Researcher: The binder covers a patch of loops and helices on a STAS/SEC14 domain-containing protein from Colwelliaceae.

The target sequence is: MGEHGTYSVLLEGELLNINLSGMFNDLATNSLCQLIEAQIESLNGQRFFILLNCIDYQGSTPEAHDISNQHALWLKQQNCVASAIVYKQNFYFNIAKSQQPALSKSKKRKEFFNMQAAKGWLVSLF

The starting minibinder, 66 residues long, is: MIINETIYNYTDDIVVTVYFETDDEIWYAEIRYKGELSTKTANPSEEKLWEYVFELLELIEEVEEQ

Predicted complex (target, then binder):
Amino acid sequence: MGEHGTYSVLLEGELLNINLSGMFNDLATNSLCQLIEAQIESLNGQRFFILLNCIDYQGSTPEAHDISNQHALWLKQQNCVASAIVYKQNFYFNIAKSQQPALSKSKKRKEFFNMQAAKGWLVSLF
Amino acid sequence: MIINETIYNYTDDIVVTVYFETDDEIWYAEIRYKGELSTKTANPSEEKLWEYVFELLELIEEVEEQ
């Protein structure tokens, strides 16, 4: 089985733009995580912000979720100032609240339901 | 080609569709909330796919109860 899920990663100054679409298996998730890590490493420790667009994201296999969790541990050690995550309201709002109880304790990560609000919040922190 | 489709009306708002895609040789599950695709996942085993689907449904119910 090949990669399932498509993505783009674009670093614009201090802003790492990540877009996810479709359903992700382990292969696509690993490729995505490697690309994100390479972009962050290219900053040589400089600070950055994340805008993660999940509006068209349709879910992951359990194996993909395991890879994402390992990537998240690595990411916590990087110089990320803030992350804005944009969901399609009906899908990820319901699941994210249940699966990520530690998010309520983090001031560095905030969830949105439209891209304009997310970008505005991040710009307010520059 | 999609074959062996099962439609499971879990609640009035939550509908699960499980099917085998012969082109990918894999089972897919789609969970729709109020007619809109909420999540999709896949597994080579129909049995393991249903196990994960029920885990996701439990998570969705917990969120809606809040």

What are the comparisons based on?

Modeller: Every structure and outcome here is computed from models of the complex, and none is measured. Each mutant is made from the running best and compared with it.

Researcher: Binder Val63, in helix 1, rests against target Asn94. What does valine 63 to glutamate do?

Modeller: Predicted affinity decreases. The mutant has no reliable placement, so its contacts are unknown, but a charged group may be costly where a small nonpolar side chain meets the target.

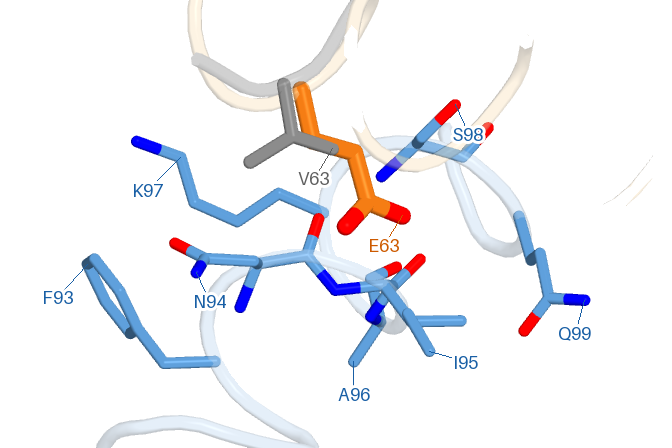
Valine 63 to glutamate, overlaid on the earlier pose near target Asn94, with the old side chain gray, the new one orange and target residues blue. Each close-up shows one of several predicted models, with close polar atoms joined by dashes; the text counts only contacts that most of the models share.

Researcher: In the same helix, Tyr52 lies against target Pro62. What about tyrosine 52 to leucine?

Modeller: The calculation disfavors it and leaves the binding position uncertain. Aromatic rings often stack well on proline, and leucine probably cannot reproduce that fit.

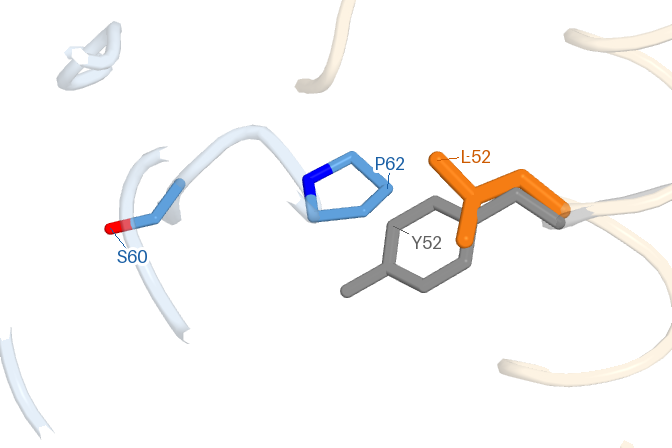
Tyrosine 52 to leucine, overlaid on the earlier pose near target Ser60 and Pro62.

Researcher: Binder Tyr28, on strand 3, touches target Met23. And tyrosine 28 to tryptophan?

Modeller: This mutant is less likely to bind, by the model. No dependable arrangement emerges, though the double ring may be too bulky beside Met23.

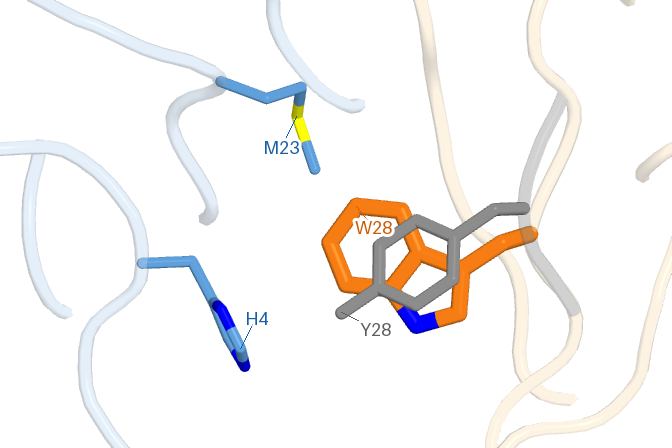
Tyrosine 28 to tryptophan, with target His4 and Met23.

Researcher: Leu59, in the binder's helix, only grazes target Ser98 and Gln99. How does leucine 59 to isoleucine fare?

Modeller: The modelled interface improves, and this becomes the running best. Ile59 sits against target Ile95 and Ser98. Moving the branch closer to the backbone seems to put nonpolar surface where the target helix can meet it.

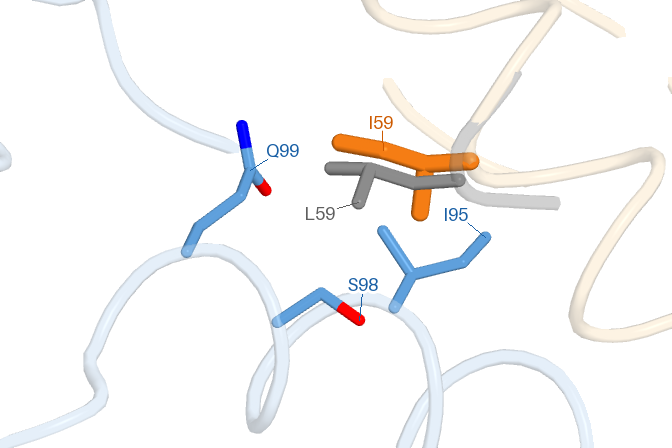
Leucine 59 to isoleucine, with target Ile95, Ser98 and Gln99.

Researcher: Binder Leu56 makes marginal contact with target Gln99. What follows from leucine 56 to phenylalanine?

Modeller: Predicted affinity decreases sharply, and the model cannot settle on a complex. A lightly touching residue may still have little room around it, perhaps too little for a rigid ring.

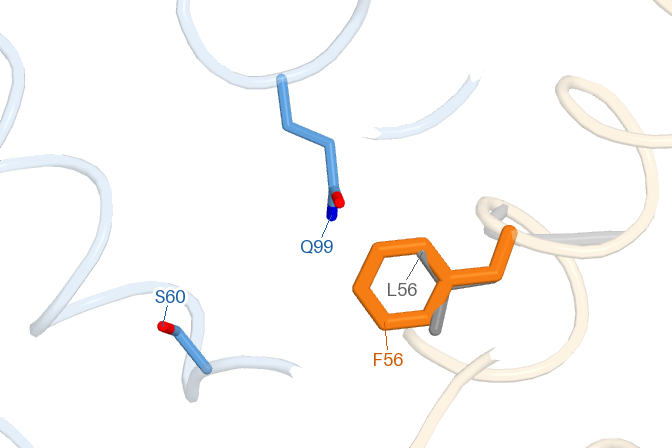
Leucine 56 to phenylalanine, overlaid on the earlier pose near target Ser60 and Gln99.

Researcher: On binder strand 4, Thr41 hydrogen-bonds to the backbone of target Ser60. What about threonine 41 to glutamine?

Modeller: It is computed to be strongly unfavorable, with no trustworthy pose. Threonine holds its hydroxyl close to the strand, whereas glutamine's amide probably reaches too far to make the same bond.

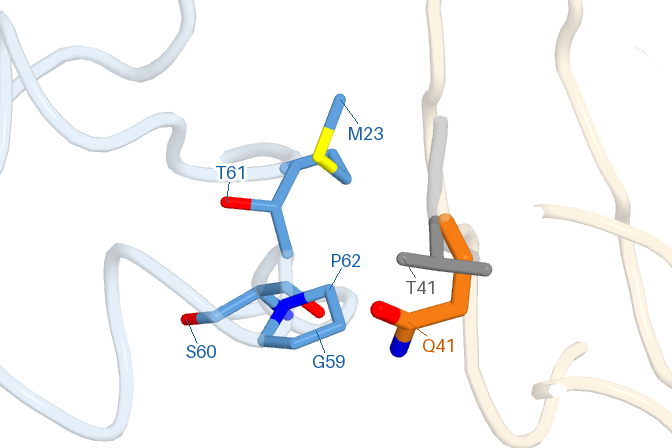
Threonine 41 to glutamine, overlaid on the earlier pose near target Gly59, Ser60 and Thr61.

Researcher: Binder Lys40 leans on target Met23 and shares a backbone hydrogen bond with target Gln58. And lysine 40 to leucine?

Modeller: By the model, binding becomes much less likely. The geometry is unresolved, but leucine has the same backbone groups, so the loss plausibly involves lysine's long, unbranched chain or its charge.

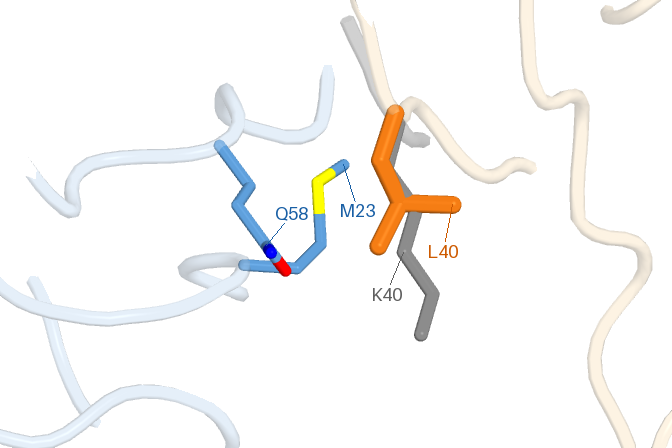
Lysine 40 to leucine, with target Met23 and Gln58.

Researcher: In the running best, Tyr28 hydrogen-bonds to target His4 as well as touching Met23. What does tyrosine 28 to glutamine give?

Modeller: A large decrease in predicted affinity, without a credible placement. Glutamine can still form hydrogen bonds, which suggests that the ring is the important loss.

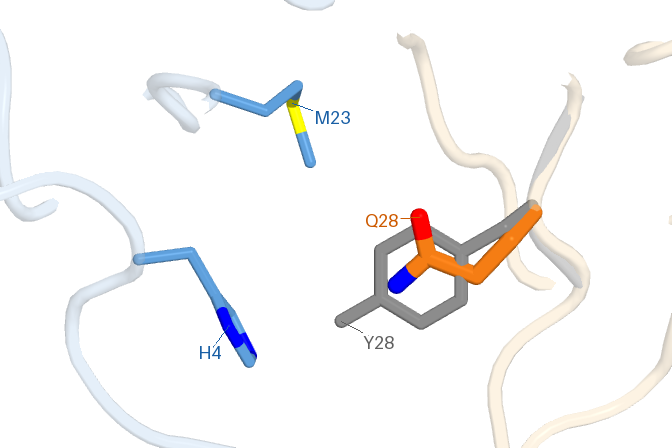
Tyrosine 28 to glutamine, overlaid on the earlier pose near target His4 and Met23.

Researcher: Asp24, in a binder loop, also contacts target His4. How about aspartate 24 to asparagine?

Modeller: The calculation strongly disfavors it and cannot position the binder with confidence. The two side chains are similar in shape, so the negative charge may matter, either to His4 or to the loop itself.

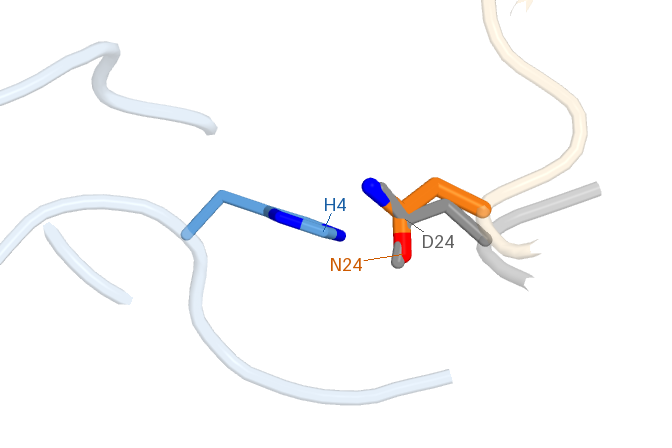
Aspartate 24 to asparagine, with target His4.

Researcher: Back at binder Leu56, which skims target Gln99, what does leucine 56 to asparagine do?

Modeller: Predicted affinity decreases steeply, and the contacts cannot be read reliably. With both an aromatic and a polar replacement disfavored, leucine may be supporting the binder's own packing.

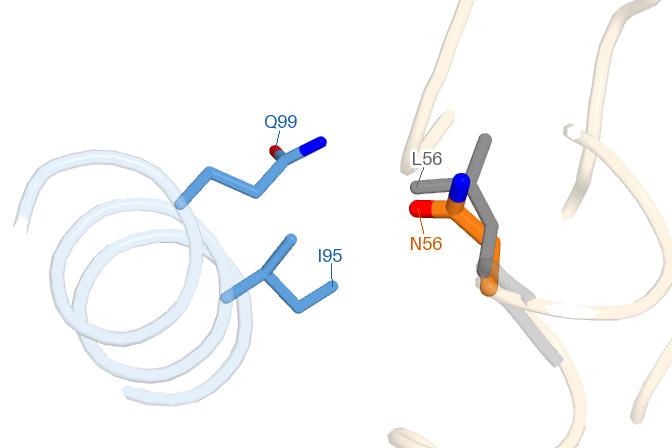
Leucine 56 to asparagine, overlaid on the earlier pose near target Ile95 and Gln99.

Researcher: And threonine 41 to histidine, where the binder's hydroxyl bonds to the backbone of target Ser60?

Modeller: That mutant is far less likely to bind, by the model, and its pose is uncertain. Like glutamine, histidine is polar but probably too large so near the target backbone.

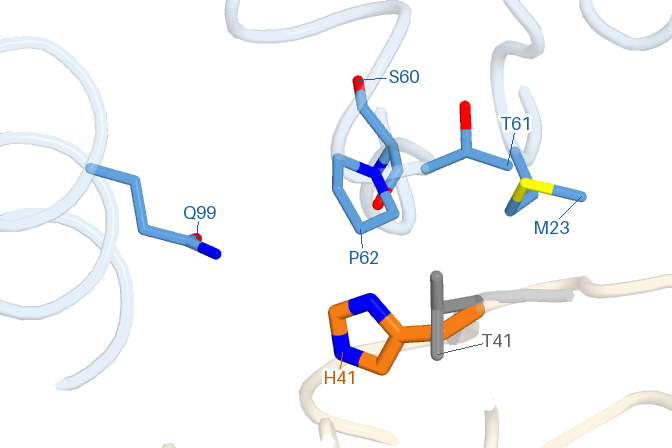
Threonine 41 to histidine, overlaid on the earlier pose near target Ser60, Thr61 and Pro62.

Researcher: Binder Ile59 meets target Ile95 and Ser98. What happens with isoleucine 59 to tryptophan?

Modeller: The modelled interface deteriorates. Trp59 keeps Ser98 but loses Ile95. Elsewhere, binder Ala42 gains contact with target Met23, while binder Val63 leaves target Phe91. The large ring may shift how the binder sits.

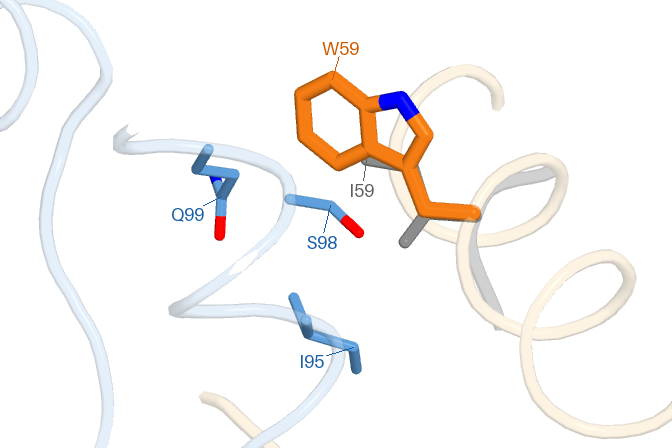
Isoleucine 59 to tryptophan, with target Ile95, Ser98 and Gln99.

Researcher: Binder Tyr28 has its hydrogen bond to target His4 and its contact with Met23. What about tyrosine 28 to phenylalanine?

Modeller: Predicted affinity increases, so Phe28 joins Ile59 in the running best. The hydrogen bond goes, and the ring lies against both His4 and Met23. Taken with tryptophan and glutamine, this suggests that a single aromatic ring fits here and the hydroxyl is dispensable.

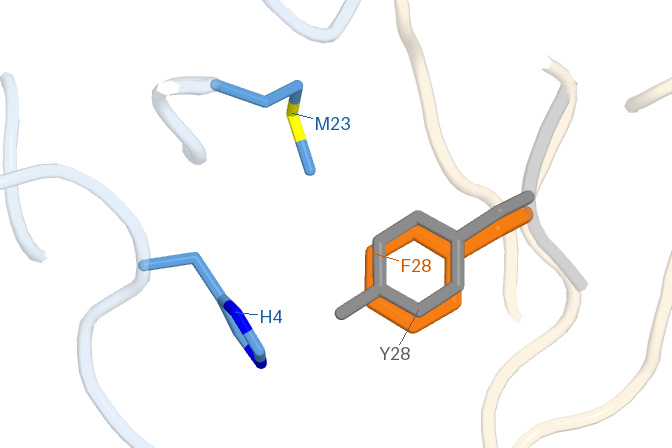
Tyrosine 28 to phenylalanine, with target His4 and Met23.

Researcher: Ser38, on binder strand 4, only brushes target Gln58, Phe91, Tyr92 and Ile95. How does serine 38 to valine fare?

Modeller: The modelled interface improves greatly, and Val38 is carried forward. It nestles against target Phe91. Binder Thr39 now touches target Ile95, binder Lys40 adds a backbone hydrogen bond with target Ser60, and binder Tyr52 reaches target Gln99, although binder Val63 loses Ile95. Valine is nonpolar and suits strands, so it may both cover the aromatic ring and seat the whole strand better.

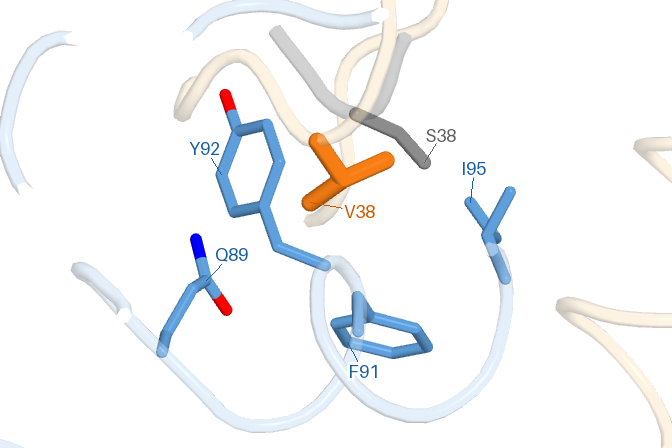
Serine 38 to valine, with target Phe91, Tyr92 and Ile95.

Researcher: With binder Thr39 now against target Ile95, what does threonine 39 to leucine do?

Modeller: It is computed to be highly unfavorable. Leu39 contacts target Tyr92 instead, and the backbone hydrogen bond to Tyr92 moves from binder Leu37 to Val38. Binder Tyr33 loses target Phe91, and binder Lys40 loses its packing with target Gln58. The longer side chain seems to displace the strand, which new contacts along the binder's helix do not offset.

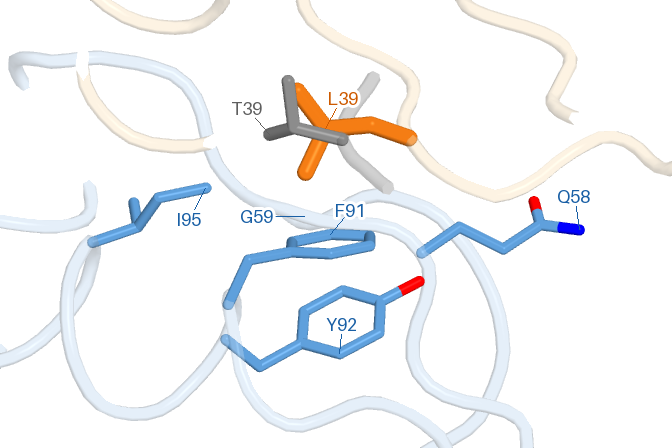
Threonine 39 to leucine, with target Gln58, Tyr92 and Ile95.

Researcher: Binder Tyr52 touches target Pro62 and Gln99 and hydrogen-bonds to the latter. And tyrosine 52 to tryptophan?

Modeller: Predicted affinity decreases greatly. Trp52 retains only Pro62, and strand 4 loses both the Thr39 contact with target Ile95 and the Lys40 bond with target Ser60, despite some gains elsewhere. Tyrosine apparently combines a ring and a well-placed hydroxyl in a way that neither leucine nor tryptophan can.

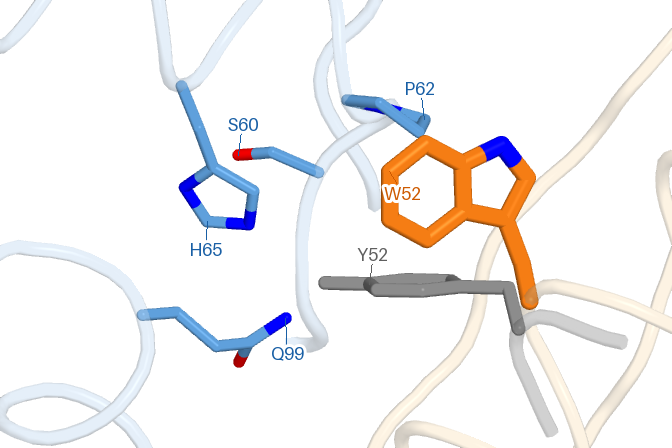
Tyrosine 52 to tryptophan, with target Pro62, His65 and Gln99.

Researcher: What about isoleucine 59 to lysine, where the binder rests on target Ile95 and Ser98?

Modeller: The modelled interface deteriorates severely. Lys59 holds Ser98 but loses Ile95, as tryptophan does. Binder Thr39 also loses Ile95, and the Lys40 bond to target Ser60 goes. Although binder Val38 picks up Ile95, that target residue seems best served by a compact nonpolar partner at position 59.

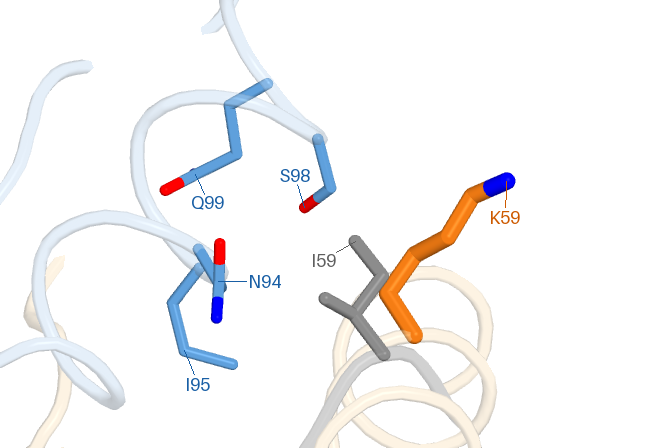
Isoleucine 59 to lysine, with target Asn94, Ile95 and Ser98.

Researcher: Binder Leu37 lies against target Gln58, and its backbone hydrogen-bonds to target Tyr92. What does leucine 37 to methionine give?

Modeller: Predicted affinity is essentially unchanged, and the running best keeps leucine. Met37 makes both contacts, probably because one uses the backbone and the other accepts a similarly sized nonpolar chain.

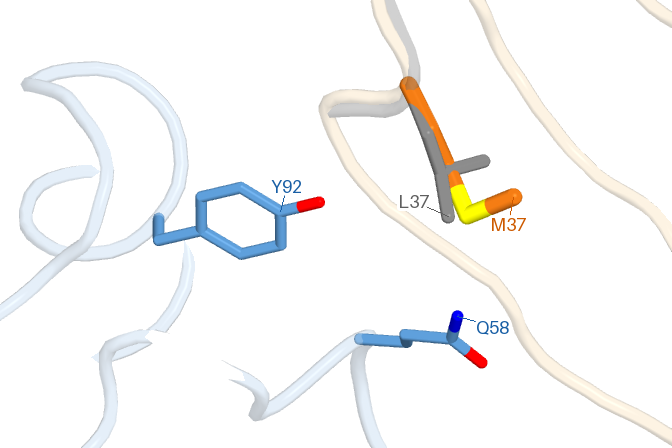
Leucine 37 to methionine, with target Gln58 and Tyr92.

Researcher: Binder Lys40 now touches target Met23 and Gln58 and pairs its backbone with Gln58 and Ser60. How about lysine 40 to valine?

Modeller: The calculation heavily disfavors it. Val40 keeps Met23 and the backbone bond with Gln58, but loses the Gln58 packing and the Ser60 bond. Binder Thr39 and Tyr52 also lose their packing with target Ile95 and Gln99, respectively. As with leucine, a shorter, branched chain may be unable to span this surface, though charge could also contribute.

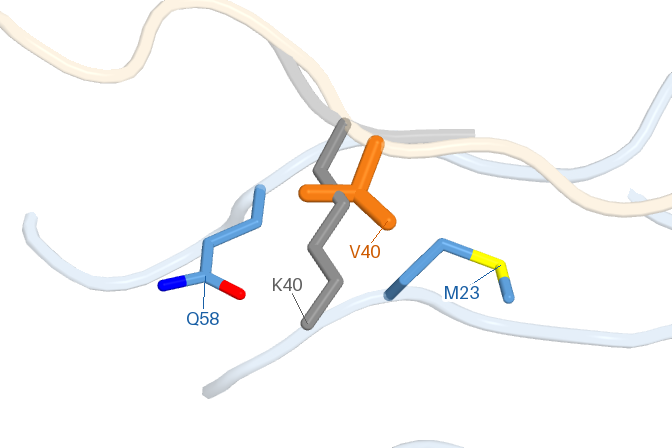
Lysine 40 to valine, with target Met23 and Gln58.

Researcher: Which design is best overall?

Modeller: The one combining leucine 59 to isoleucine, tyrosine 28 to phenylalanine and serine 38 to valine. By the model, it is far more likely to bind than the starting design, and its interface is predicted with confidence.

Its sequence is: MIINETIYNYTDDIVVTVYFETDDEIWFAEIRYKGELVTKTANPSEEKLWEYVFELLEIIEEVEEQ

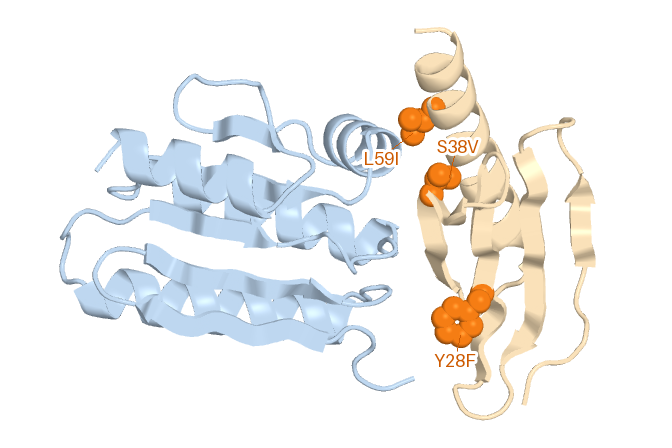
The whole final complex, with the target pale blue, the binder pale orange and the changed side chains Phe28, Val38 and Ile59 as orange spheres.

Researcher: What does this target want from a binder?

Modeller: The predictions favor a strand whose backbone pairs with target Gln58 and Ser60. Along that binder strand, they prefer valine at 38 against target Phe91, threonine at 39 against target Ile95, a long lysine at 40 across target Met23 and Gln58, and threonine at 41 for its short reach to the target backbone. Position 37 accepts leucine or methionine.

Around the strand, they favor phenylalanine at binder position 28 against target Met1, His4 and Met23, with aspartate kept at 24. The binder's helix does best with tyrosine at 52 bridging target Pro62 and Gln99, leucine at 56, isoleucine at 59 on target Ile95 and Ser98, and valine at 63 on target Phe91 and Asn94. Binder Tyr33 and Ile60 also cover Phe91, though no mutant tests them.

The calculations argue against tryptophan at 28, 52 or 59, losing the ring at 28 or 52, and charge at 59 or 63. They also disfavor larger side chains at 39, 41 or 56, a polar one at 56, and shorter, branched ones at 40.